The target is the outer membrane lipoprotein carrier protein LolA from Bacteroidota.

Target sequence: MNIFYLFIGTYISVAYIYPAENRSLADLTLPESPGHTTAAIHADTSKWTADFLELQKAITTGNKSALKSFIDFPIKNKGNEIWYIADSRLVMEIDPKEIKPFTEADYDKYFSSIFAMDLRKTFEKLDAEEFFRTGKSTGPEIEVVKGSKSKLKAIYDKGRKKITLSLFSTGKDFSAYAIMYEFDIMPDQKIKFRQVYLSE

Starting binder sequence: LRIMAKFQLRKLEFLKQNPHLTDDEKKKLQKKIDDLKEKLDDVEDSDDDDDDNEKKLAKILEEAFDLMDKYKKIVEKRK

Co-folded model of the target and the binder:
Amino acid sequence: MNIFYLFIGTYISVAYIYPAENRSLADLTLPESPGHTTAAIHADTSKWTADFLELQKAITTGNKSALKSFIDFPIKNKGNEIWYIADSRLVMEIDPKEIKPFTEADYDKYFSSIFAMDLRKTFEKLDAEEFFRTGKSTGPEIEVVKGSKSKLKAIYDKGRKKITLSLFSTGKDFSAYAIMYEFDIMPDQKIKFRQVYLSE
Amino acid sequence: LRIMAKFQLRKLEFLKQNPHLTDDEKKKLQKKIDDLKEKLDDVEDSDDDDDDNEKKLAKILEEAFDLMDKYKKIVEKRK
Repeated sequence: MNIFYLFIGTYISVAYIYPAENRSLADLTLPESPGHTTAAIHADTSKWTADFLELQKAITTGNKSALKSFIDFPIKNKGNEIWYIADSRLVMEIDPKEIKPFTEADYDKYFSSIFAMDLRKTFEKLDAEEFFRTGKSTGPEIEVVKGSKSKLKAIYDKGRKKITLSLFSTGKDFSAYAIMYEFDIMPDQKIKFRQVYLSE
Repeated sequence: LRIMAKFQLRKLEFLKQNPHLTDDEKKKLQKKIDDLKEKLDDVEDSDDDDDDNEKKLAKILEEAFDLMDKYKKIVEKRK
């Protein structure tokens, strides 16, 4: 028996073991209970929920100019992780912490790399009304290109005033990974994009 | 490096869909993508030491970057 084939077979099986279990947790009102999160969000009168719908529209239509209103430039956080997604070749040469903060010019250059087609198509299918009502929503799995499937999950963290979009991706013959988009809800109820990073 | 390799392979899958690539070029690119996926699988299942695995991942990334550069040039020539 060829040991090489056994390893490949095992690896493929592991790659298919993800998100299915998380659906049952959403139904059981675990730590992110809809009652605790949703009761604080009154969807149709909240200014941040209207701003979220505009964010969804800007991303799904690829409206580069409209999306800028959700970003305070330069973007700088402790890890500067946006550079792993914006310019992966650069981070092979330079520690992201030592790269300059991400500017509006960088956004113009790297928009398509950061807010790519899989985010746009999955976000289009996300149920915003469910998200406003429950504090979370998981969209359908979409085959954006042959051999690659993506799914978007939105979570509102009321205590931190944060929204996280988790873009899960899987492909043939490798394990899943995620792209995490993080937003702050500001005191004036406006949504601001803060960081994006790769996760497992 | 592992997550970056997965991300680069995703970008190559998107590039493969480009209408300026011929069917033959798409098939060749897909074969190279599949070869890189297999190499990535082998690294993830390997019990080699960390230094050897890091070298293998860096090589996978360089091949992915080179493929991206090659096929982007083809697409840009035909626009």

All structures and effects described here come from computation, not from experiment.

## Candidate 1: positions 2, 10 and 42

With Arg2→Tyr, Arg10→Val and Asp42→Trp on the binder, predicted affinity falls relative to the reference, the best design so far and here the starting one. The candidate cannot be placed reliably. The swaps remove first-helix salt bridges from Arg2 to target Glu200 and from Arg10 to target Asp118, a plausible cost, whereas Asp42 has no stable target contact to lose.

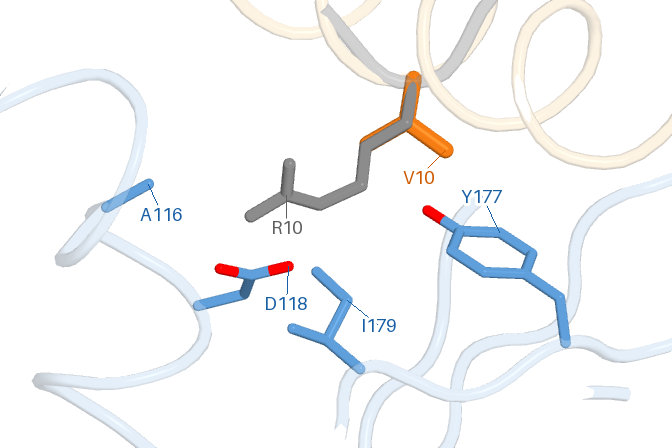
Arg10→Val laid onto the earlier pose near target Asp118 and Tyr177, with the old side chain gray, the new one orange and target residues blue. The close-ups each come from a single predicted structure, whose polar contacts are dashed; some don't hold up in repeat predictions, and the text doesn't count them.

## Candidate 2: positions 3, 10 and 66

If the binder undergoes Ile3→Ala, Arg10→Ile and Asp66→Glu, its complex is predicted to form less readily, and its pose is uncertain. Alanine offers less surface than Ile3 to target Leu198, Ser199 and Glu200, while position 10 again turns hydrophobic beside the charged target Asp118. Either could matter. Asp66 only grazes target Arg89 in the reference.

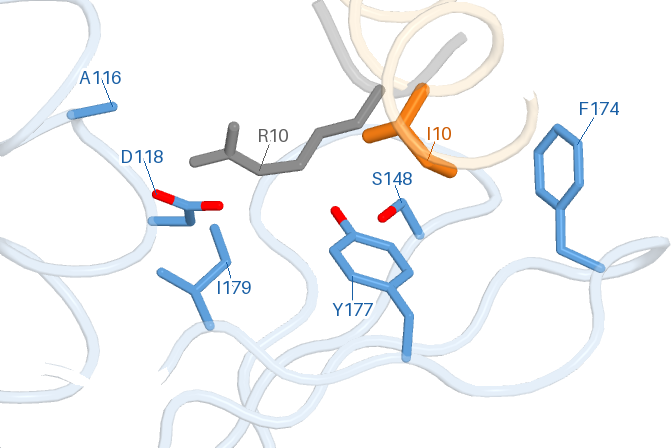
Arg10→Ile beside target Asp118, Ser148 and Tyr177.

## Candidate 3: positions 6, 7 and 44

According to the model, Lys6→Phe, Phe7→Tyr and Glu44→Ser together likely diminish binding. No dependable pose emerges. In the reference, binder Lys6 and Glu44 hydrogen-bond to target Ser175, and Phe7 rests against target Ile85, Ile179 and Leu198. The swaps may both disrupt those bonds and push a hydroxyl into a nonpolar patch.

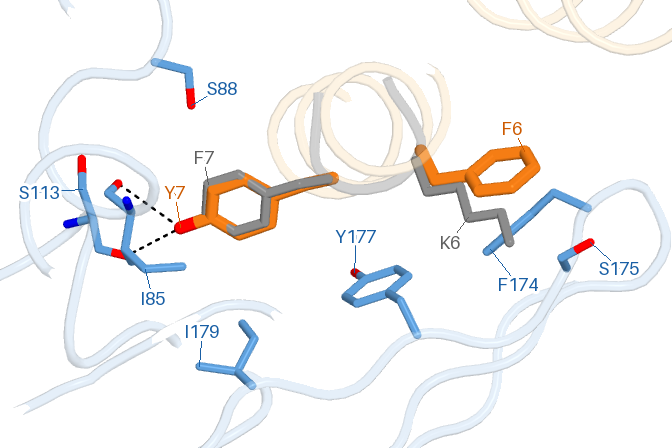
Phe7→Tyr and Lys6→Phe among target Ile85, Ser175, Tyr177 and Ile179.

## Candidate 4: position 3

The Ile3→Val variant has higher predicted affinity than the reference and replaces it. Valine retains contact with target Leu198 and Glu200, exchanges Ser199 for Tyr177, and adds a hydrogen bond from its backbone to Glu200. The shorter branched side chain may let the first helix sit closer to the target's strands.

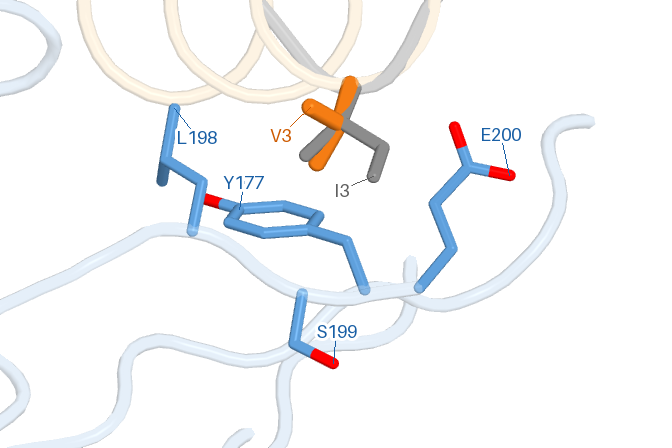
Ile3→Val near target Tyr177, Leu198 and Glu200, with the old binder laid onto the new pose.

## Candidate 5: positions 4, 7 and 44

With Met4→Lys, Phe7→Ala and Glu44→Phe, the complex is expected to form far less readily, and the binder finds no convincing placement. A charge replaces the methionine lying against target Tyr84, Ser88, Val91 and Met92. The central ring of Phe7 disappears, as does the bond from Glu44 to target Ser175. Lost hydrophobic burial is a likely cause, though no swap is isolated.

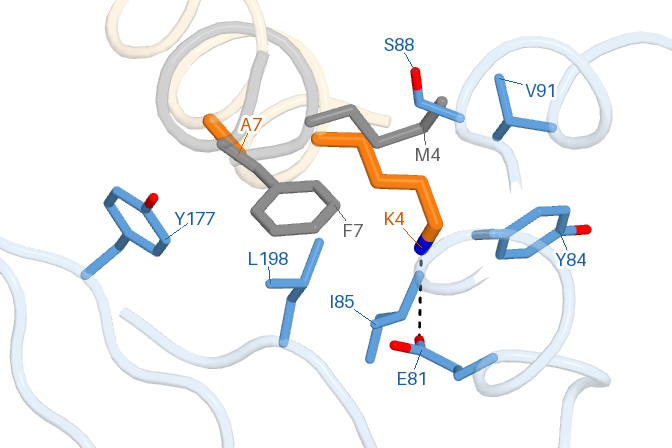
Met4→Lys and Phe7→Ala near target Tyr84, Ile85, Val91 and Leu198.

## Candidate 6: position 6

The model suggests that Lys6→Met greatly weakens binding, leaving the pose unresolved. In the reference, Lys6 runs along target Phe174, Ser175 and Tyr177, hydrogen-bonds to Ser175 and the Ala176 backbone, and forms a salt bridge with Glu200. Methionine has similar reach but no amino group, so the charged tip appears to be what this site needs.

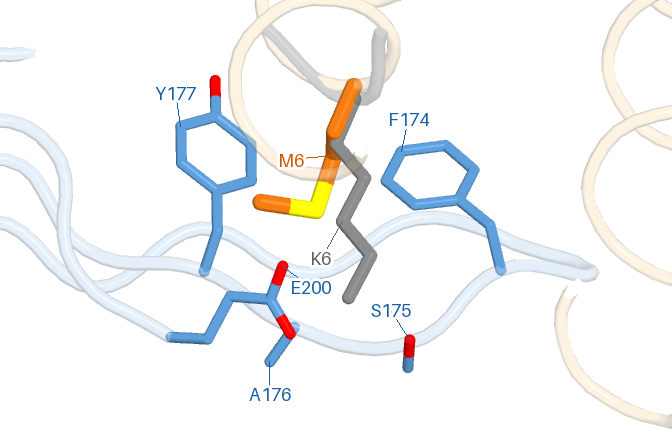
Lys6→Met laid onto the earlier pose beside target Phe174, Ser175, Ala176 and Glu200.

## Candidate 7: position 17

Gln17→Arg lowers predicted affinity sharply, and the candidate has no trustworthy pose. Gln17 touches only target Val145, which hardly explains so large an effect. A long cation may be unwelcome next to target Lys146.

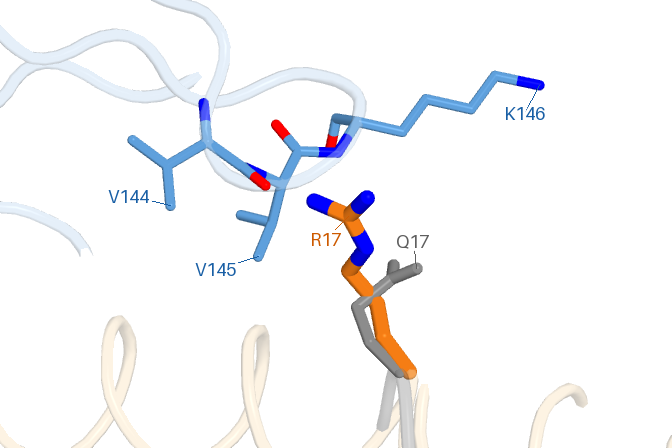
Gln17→Arg laid onto the earlier pose near target Val144, Val145 and Lys146.

## Candidate 8: position 1

If the binder undergoes Leu1→Phe, its complex is expected to form about as readily, and the reference stands. Both side chains lean on target Met92 from the binder's N-terminal loop, where the larger ring finds no new partner.

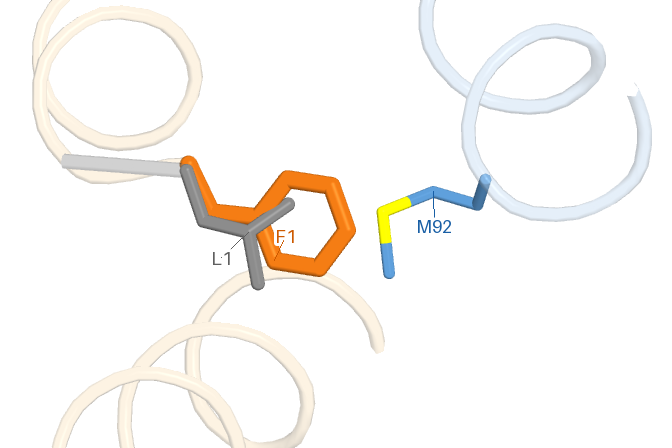
Leu1→Phe against target Met92.

## Candidate 9: position 11

By the model's account, Lys11→Phe likely reduces binding severely. The candidate cannot be positioned with confidence. Lys11 merely brushes target Ser113, so the old contacts explain little, although a rigid, nonpolar ring may suit this polar spot poorly.

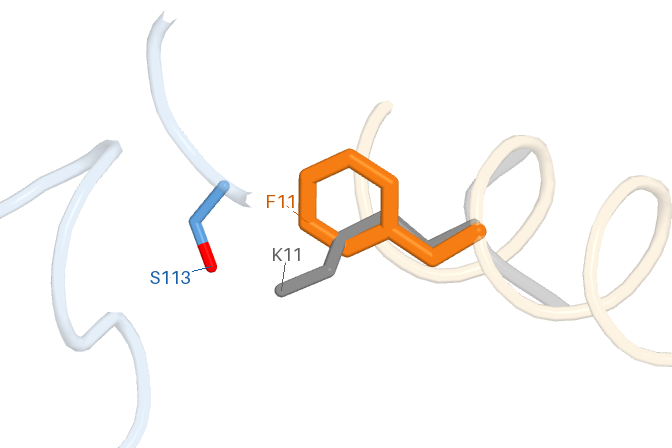
Lys11→Phe laid onto the earlier pose next to target Ser113.

## Candidate 10: positions 10 and 65

With Arg10→Asp and Phe65→Leu, predicted affinity rises greatly, and this candidate becomes the reference. Asp10 gives up arginine's salt bridge to target Asp118 and sits near that like charge, but hydrogen-bonds to target Ser148 and Tyr177. On the third helix, Leu65 keeps target Ser88 and Arg89 while releasing Met92, as do binder Leu1 and Met4.

Binder Gln8 also settles against target Ser88, and Phe14 against target Met117. Smaller side chains may allow a better overall seating that outweighs the repulsion, but neither swap can be credited alone.

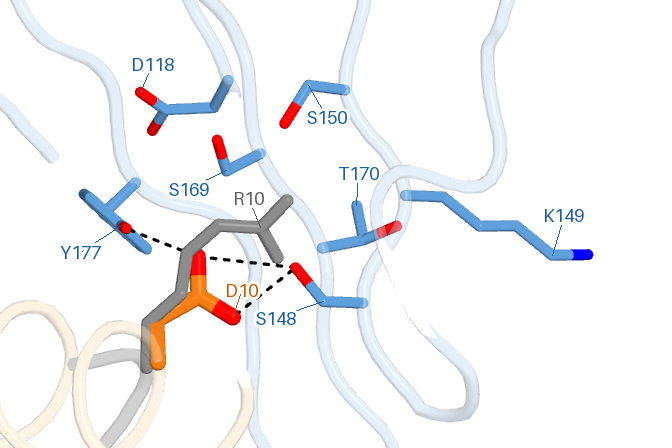
Arg10→Asp among target Asp118, Ser148, Ser150 and Tyr177.

## Candidate 11: position 13

After Glu13→Met, the complex is predicted to form about as readily as before, so the swap is not kept. Glu13 skims target Val145 and Lys146, whereas methionine reaches target Gly147. This contact with a loop seems too peripheral to matter.

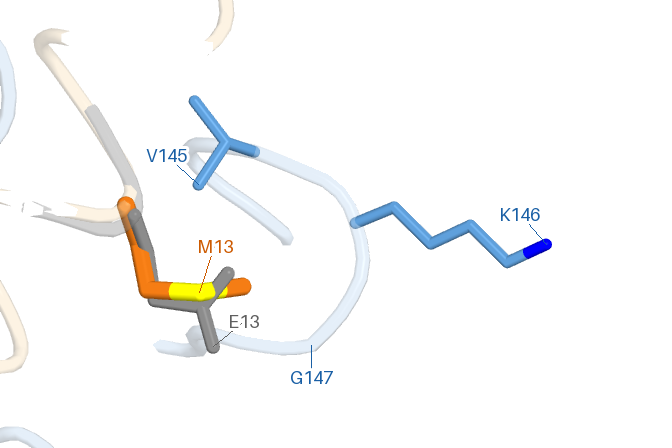
Glu13→Met near target Val145, Lys146 and Gly147.

## Candidate 12: positions 17, 54 and 58

The model indicates that Gln17→Ala, Glu54→Asp and Ala58→Met likely enhance binding, and all three pass into the reference. Ala17 still meets target Val145, and position 54 remains without a lasting target contact. Met58 lies against target Met92, which alanine scarcely reached, and binder Lys37 gains a hydrogen bond to the target Lys172 backbone. The added nonpolar contact is a plausible but unisolated contributor.

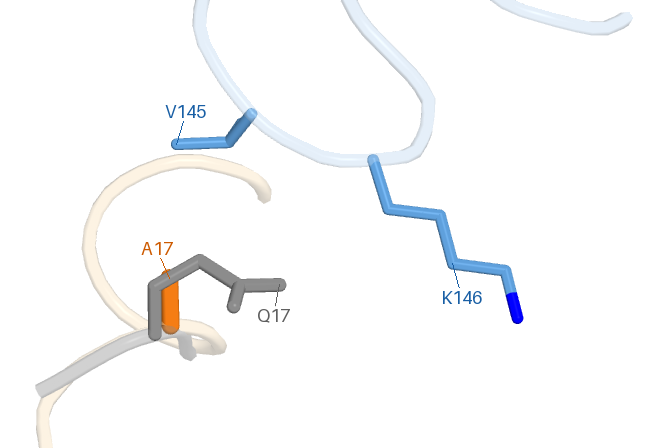
Gln17→Ala beside target Val145 and Lys146.

## Candidate 13: positions 10 and 14

With Asp10→Arg and Phe14→Leu, predicted affinity drops far below that of the reference. Arg10 hydrogen-bonds to target Ser148, Ser150 and the Lys149 backbone, but does not recover its salt bridge to Asp118. Leu14 holds target Val144 and Val145 yet loses Met117 and Asp118. Binder Lys6 and Lys37 also lose their bonds to the target backbone, suggesting a shift that either swap could cause.

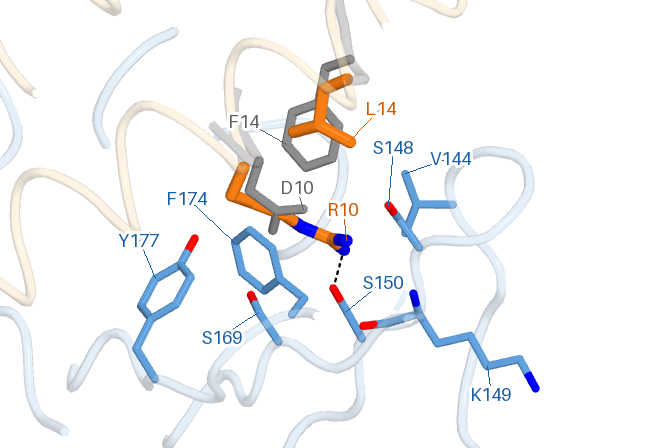
Asp10→Arg and Phe14→Leu near target Val144, Ser148, Ser150 and Tyr177.

## Candidate 14: position 11

If the binder undergoes Lys11→Arg, its complex is predicted to form more readily, and the swap joins the reference. Lysine by now hydrogen-bonds to the backbone of target Ser113, and arginine does the same, so the contacts do not explain the gain. The guanidinium group may donate that bond with better geometry, while phenylalanine, tried earlier, cannot donate it at all.

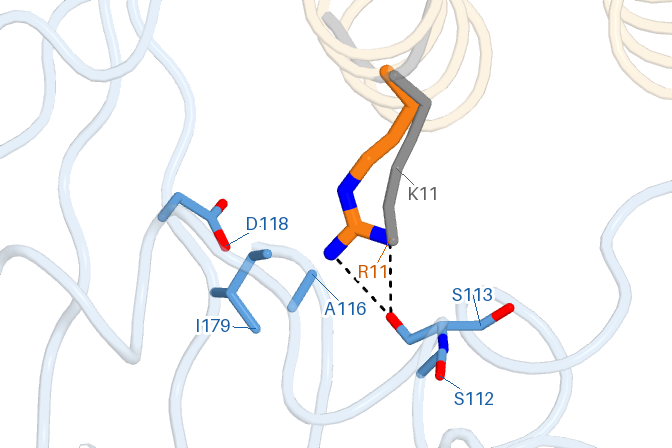
Lys11→Arg near target Ser112, Ser113 and Asp118.

## Candidate 15: positions 7, 37 and 66

According to the model, Phe7→Trp, Lys37→Phe and Asp66→Tyr likely diminish binding substantially. Trp7 touches the same target residues as phenylalanine, but Phe37 loses target Phe174, and Tyr66 forfeits the salt bridge that Asp66 now makes with target Arg89. Binder Lys6 and Gln8 also lose packing contacts. The larger ring may wedge the first helix outward, though the other losses could be equally responsible.

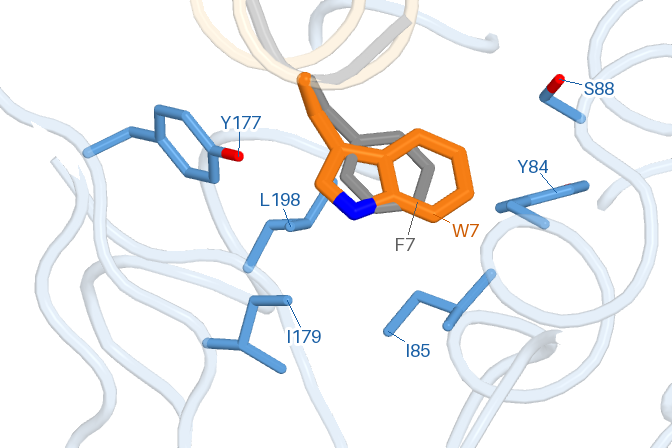
Phe7→Trp among target Ile85, Tyr177, Ile179 and Leu198, with the old binder laid onto the new pose.

## Candidate 16: position 14

The Phe14→Asp variant has much lower predicted affinity than the reference. Phenylalanine spans target Met117, Asp118, Val144 and Val145, whereas aspartate makes only glancing contact with the valines and Ser148. Binder Lys6 also loosens from target Ser175 and Ala176. This single swap suggests that a large nonpolar group here steadies the whole helix, consistent with the leucine candidate.

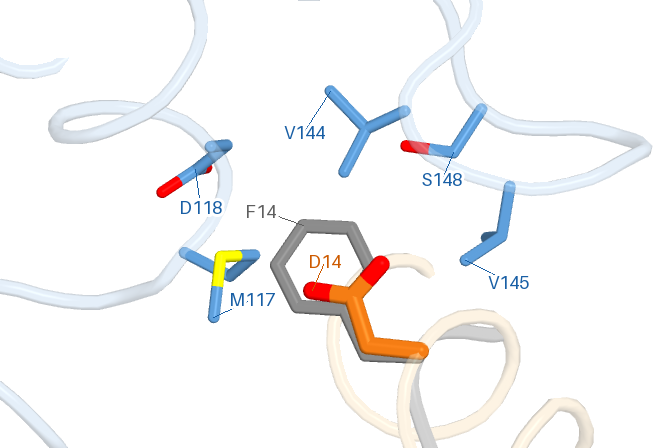
Phe14→Asp among target Met117, Asp118, Val144 and Val145.

## Candidate 17: positions 37 and 65

With Lys37→Ile and Leu65→Val, the complex is expected to form about as readily, and the reference is retained. Ile37 touches target Asp173 as well as Phe174. Val65 trades target Ser88 for Met92, staying against Arg89 but losing the backbone hydrogen bond to it. Binder Met4 and Lys6 shed some packing, so gains and losses may cancel.

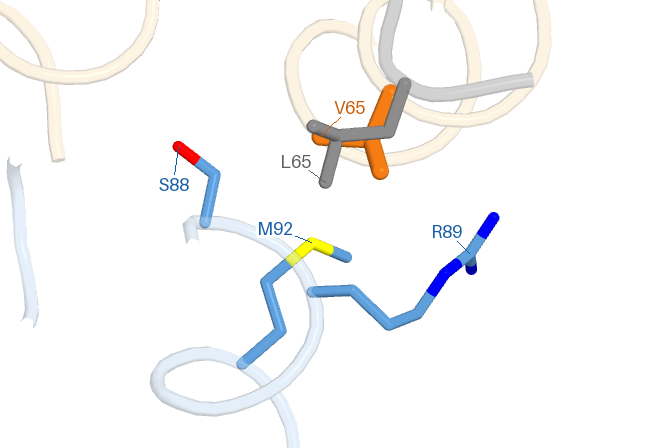
Leu65→Val near target Ser88, Arg89 and Met92.

## The resulting design

The best design overall is candidate 14, which carries Ile3→Val, Arg10→Asp, Lys11→Arg, Gln17→Ala, Glu54→Asp, Ala58→Met and Phe65→Leu. It is predicted to bind far better than the starting design, with a confidently modelled interface.

Final binder sequence: LRVMAKFQLDRLEFLKANPHLTDDEKKKLQKKIDDLKEKLDDVEDSDDDDDDNDKKLMKILEEALDLMDKYKKIVEKRK

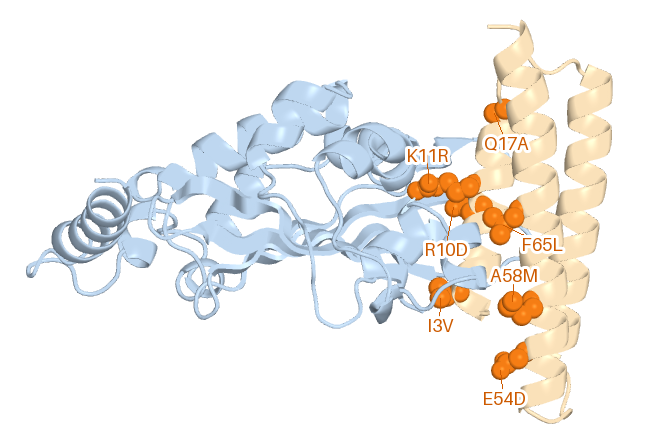
The whole final complex, with the target pale blue, the binder pale orange and side chains that differ from the start as orange spheres.

## What LolA wants from a binder

The predictions favor a first helix anchored by well-fitted nonpolar side chains: Val3 against target Leu198, Met4 against target Tyr84 and Val91, Phe7 among target Ile85, Tyr177, Ile179 and Leu198, and Phe14 between target Met117, Val144 and Val145. Single swaps support the choices at 3 and 14, while those at 4 and 7 rest on combined changes.

Between these anchors, the predictions favor polar groups. Lysine at 6 engages target Ser175, Ala176 and Glu200, and arginine at 11 bonds to the target Ser113 backbone. Aspartate at 10, bonded to target Ser148 and Tyr177, is favored in combination with leucine at 65.

On the second helix, Lys37 meets target Phe174 and Glu44 bonds to target Ser175. On the third, the favored arrangement covers target Met92 with Met58 and Leu61, places a modest aliphatic residue at 65, and pairs target Arg89 with Asp66 and Asp69. Positions 1 and 13 appear tolerant.

The predictions argue against nonpolar replacements at 6 or 11, a small acid at 14 and arginine at 17. Less certainly, because other swaps accompanied them, they also disfavor charge at 4, a change of ring at 7 or its removal, branched hydrophobic residues at 10, and aromatics at 37 and 66.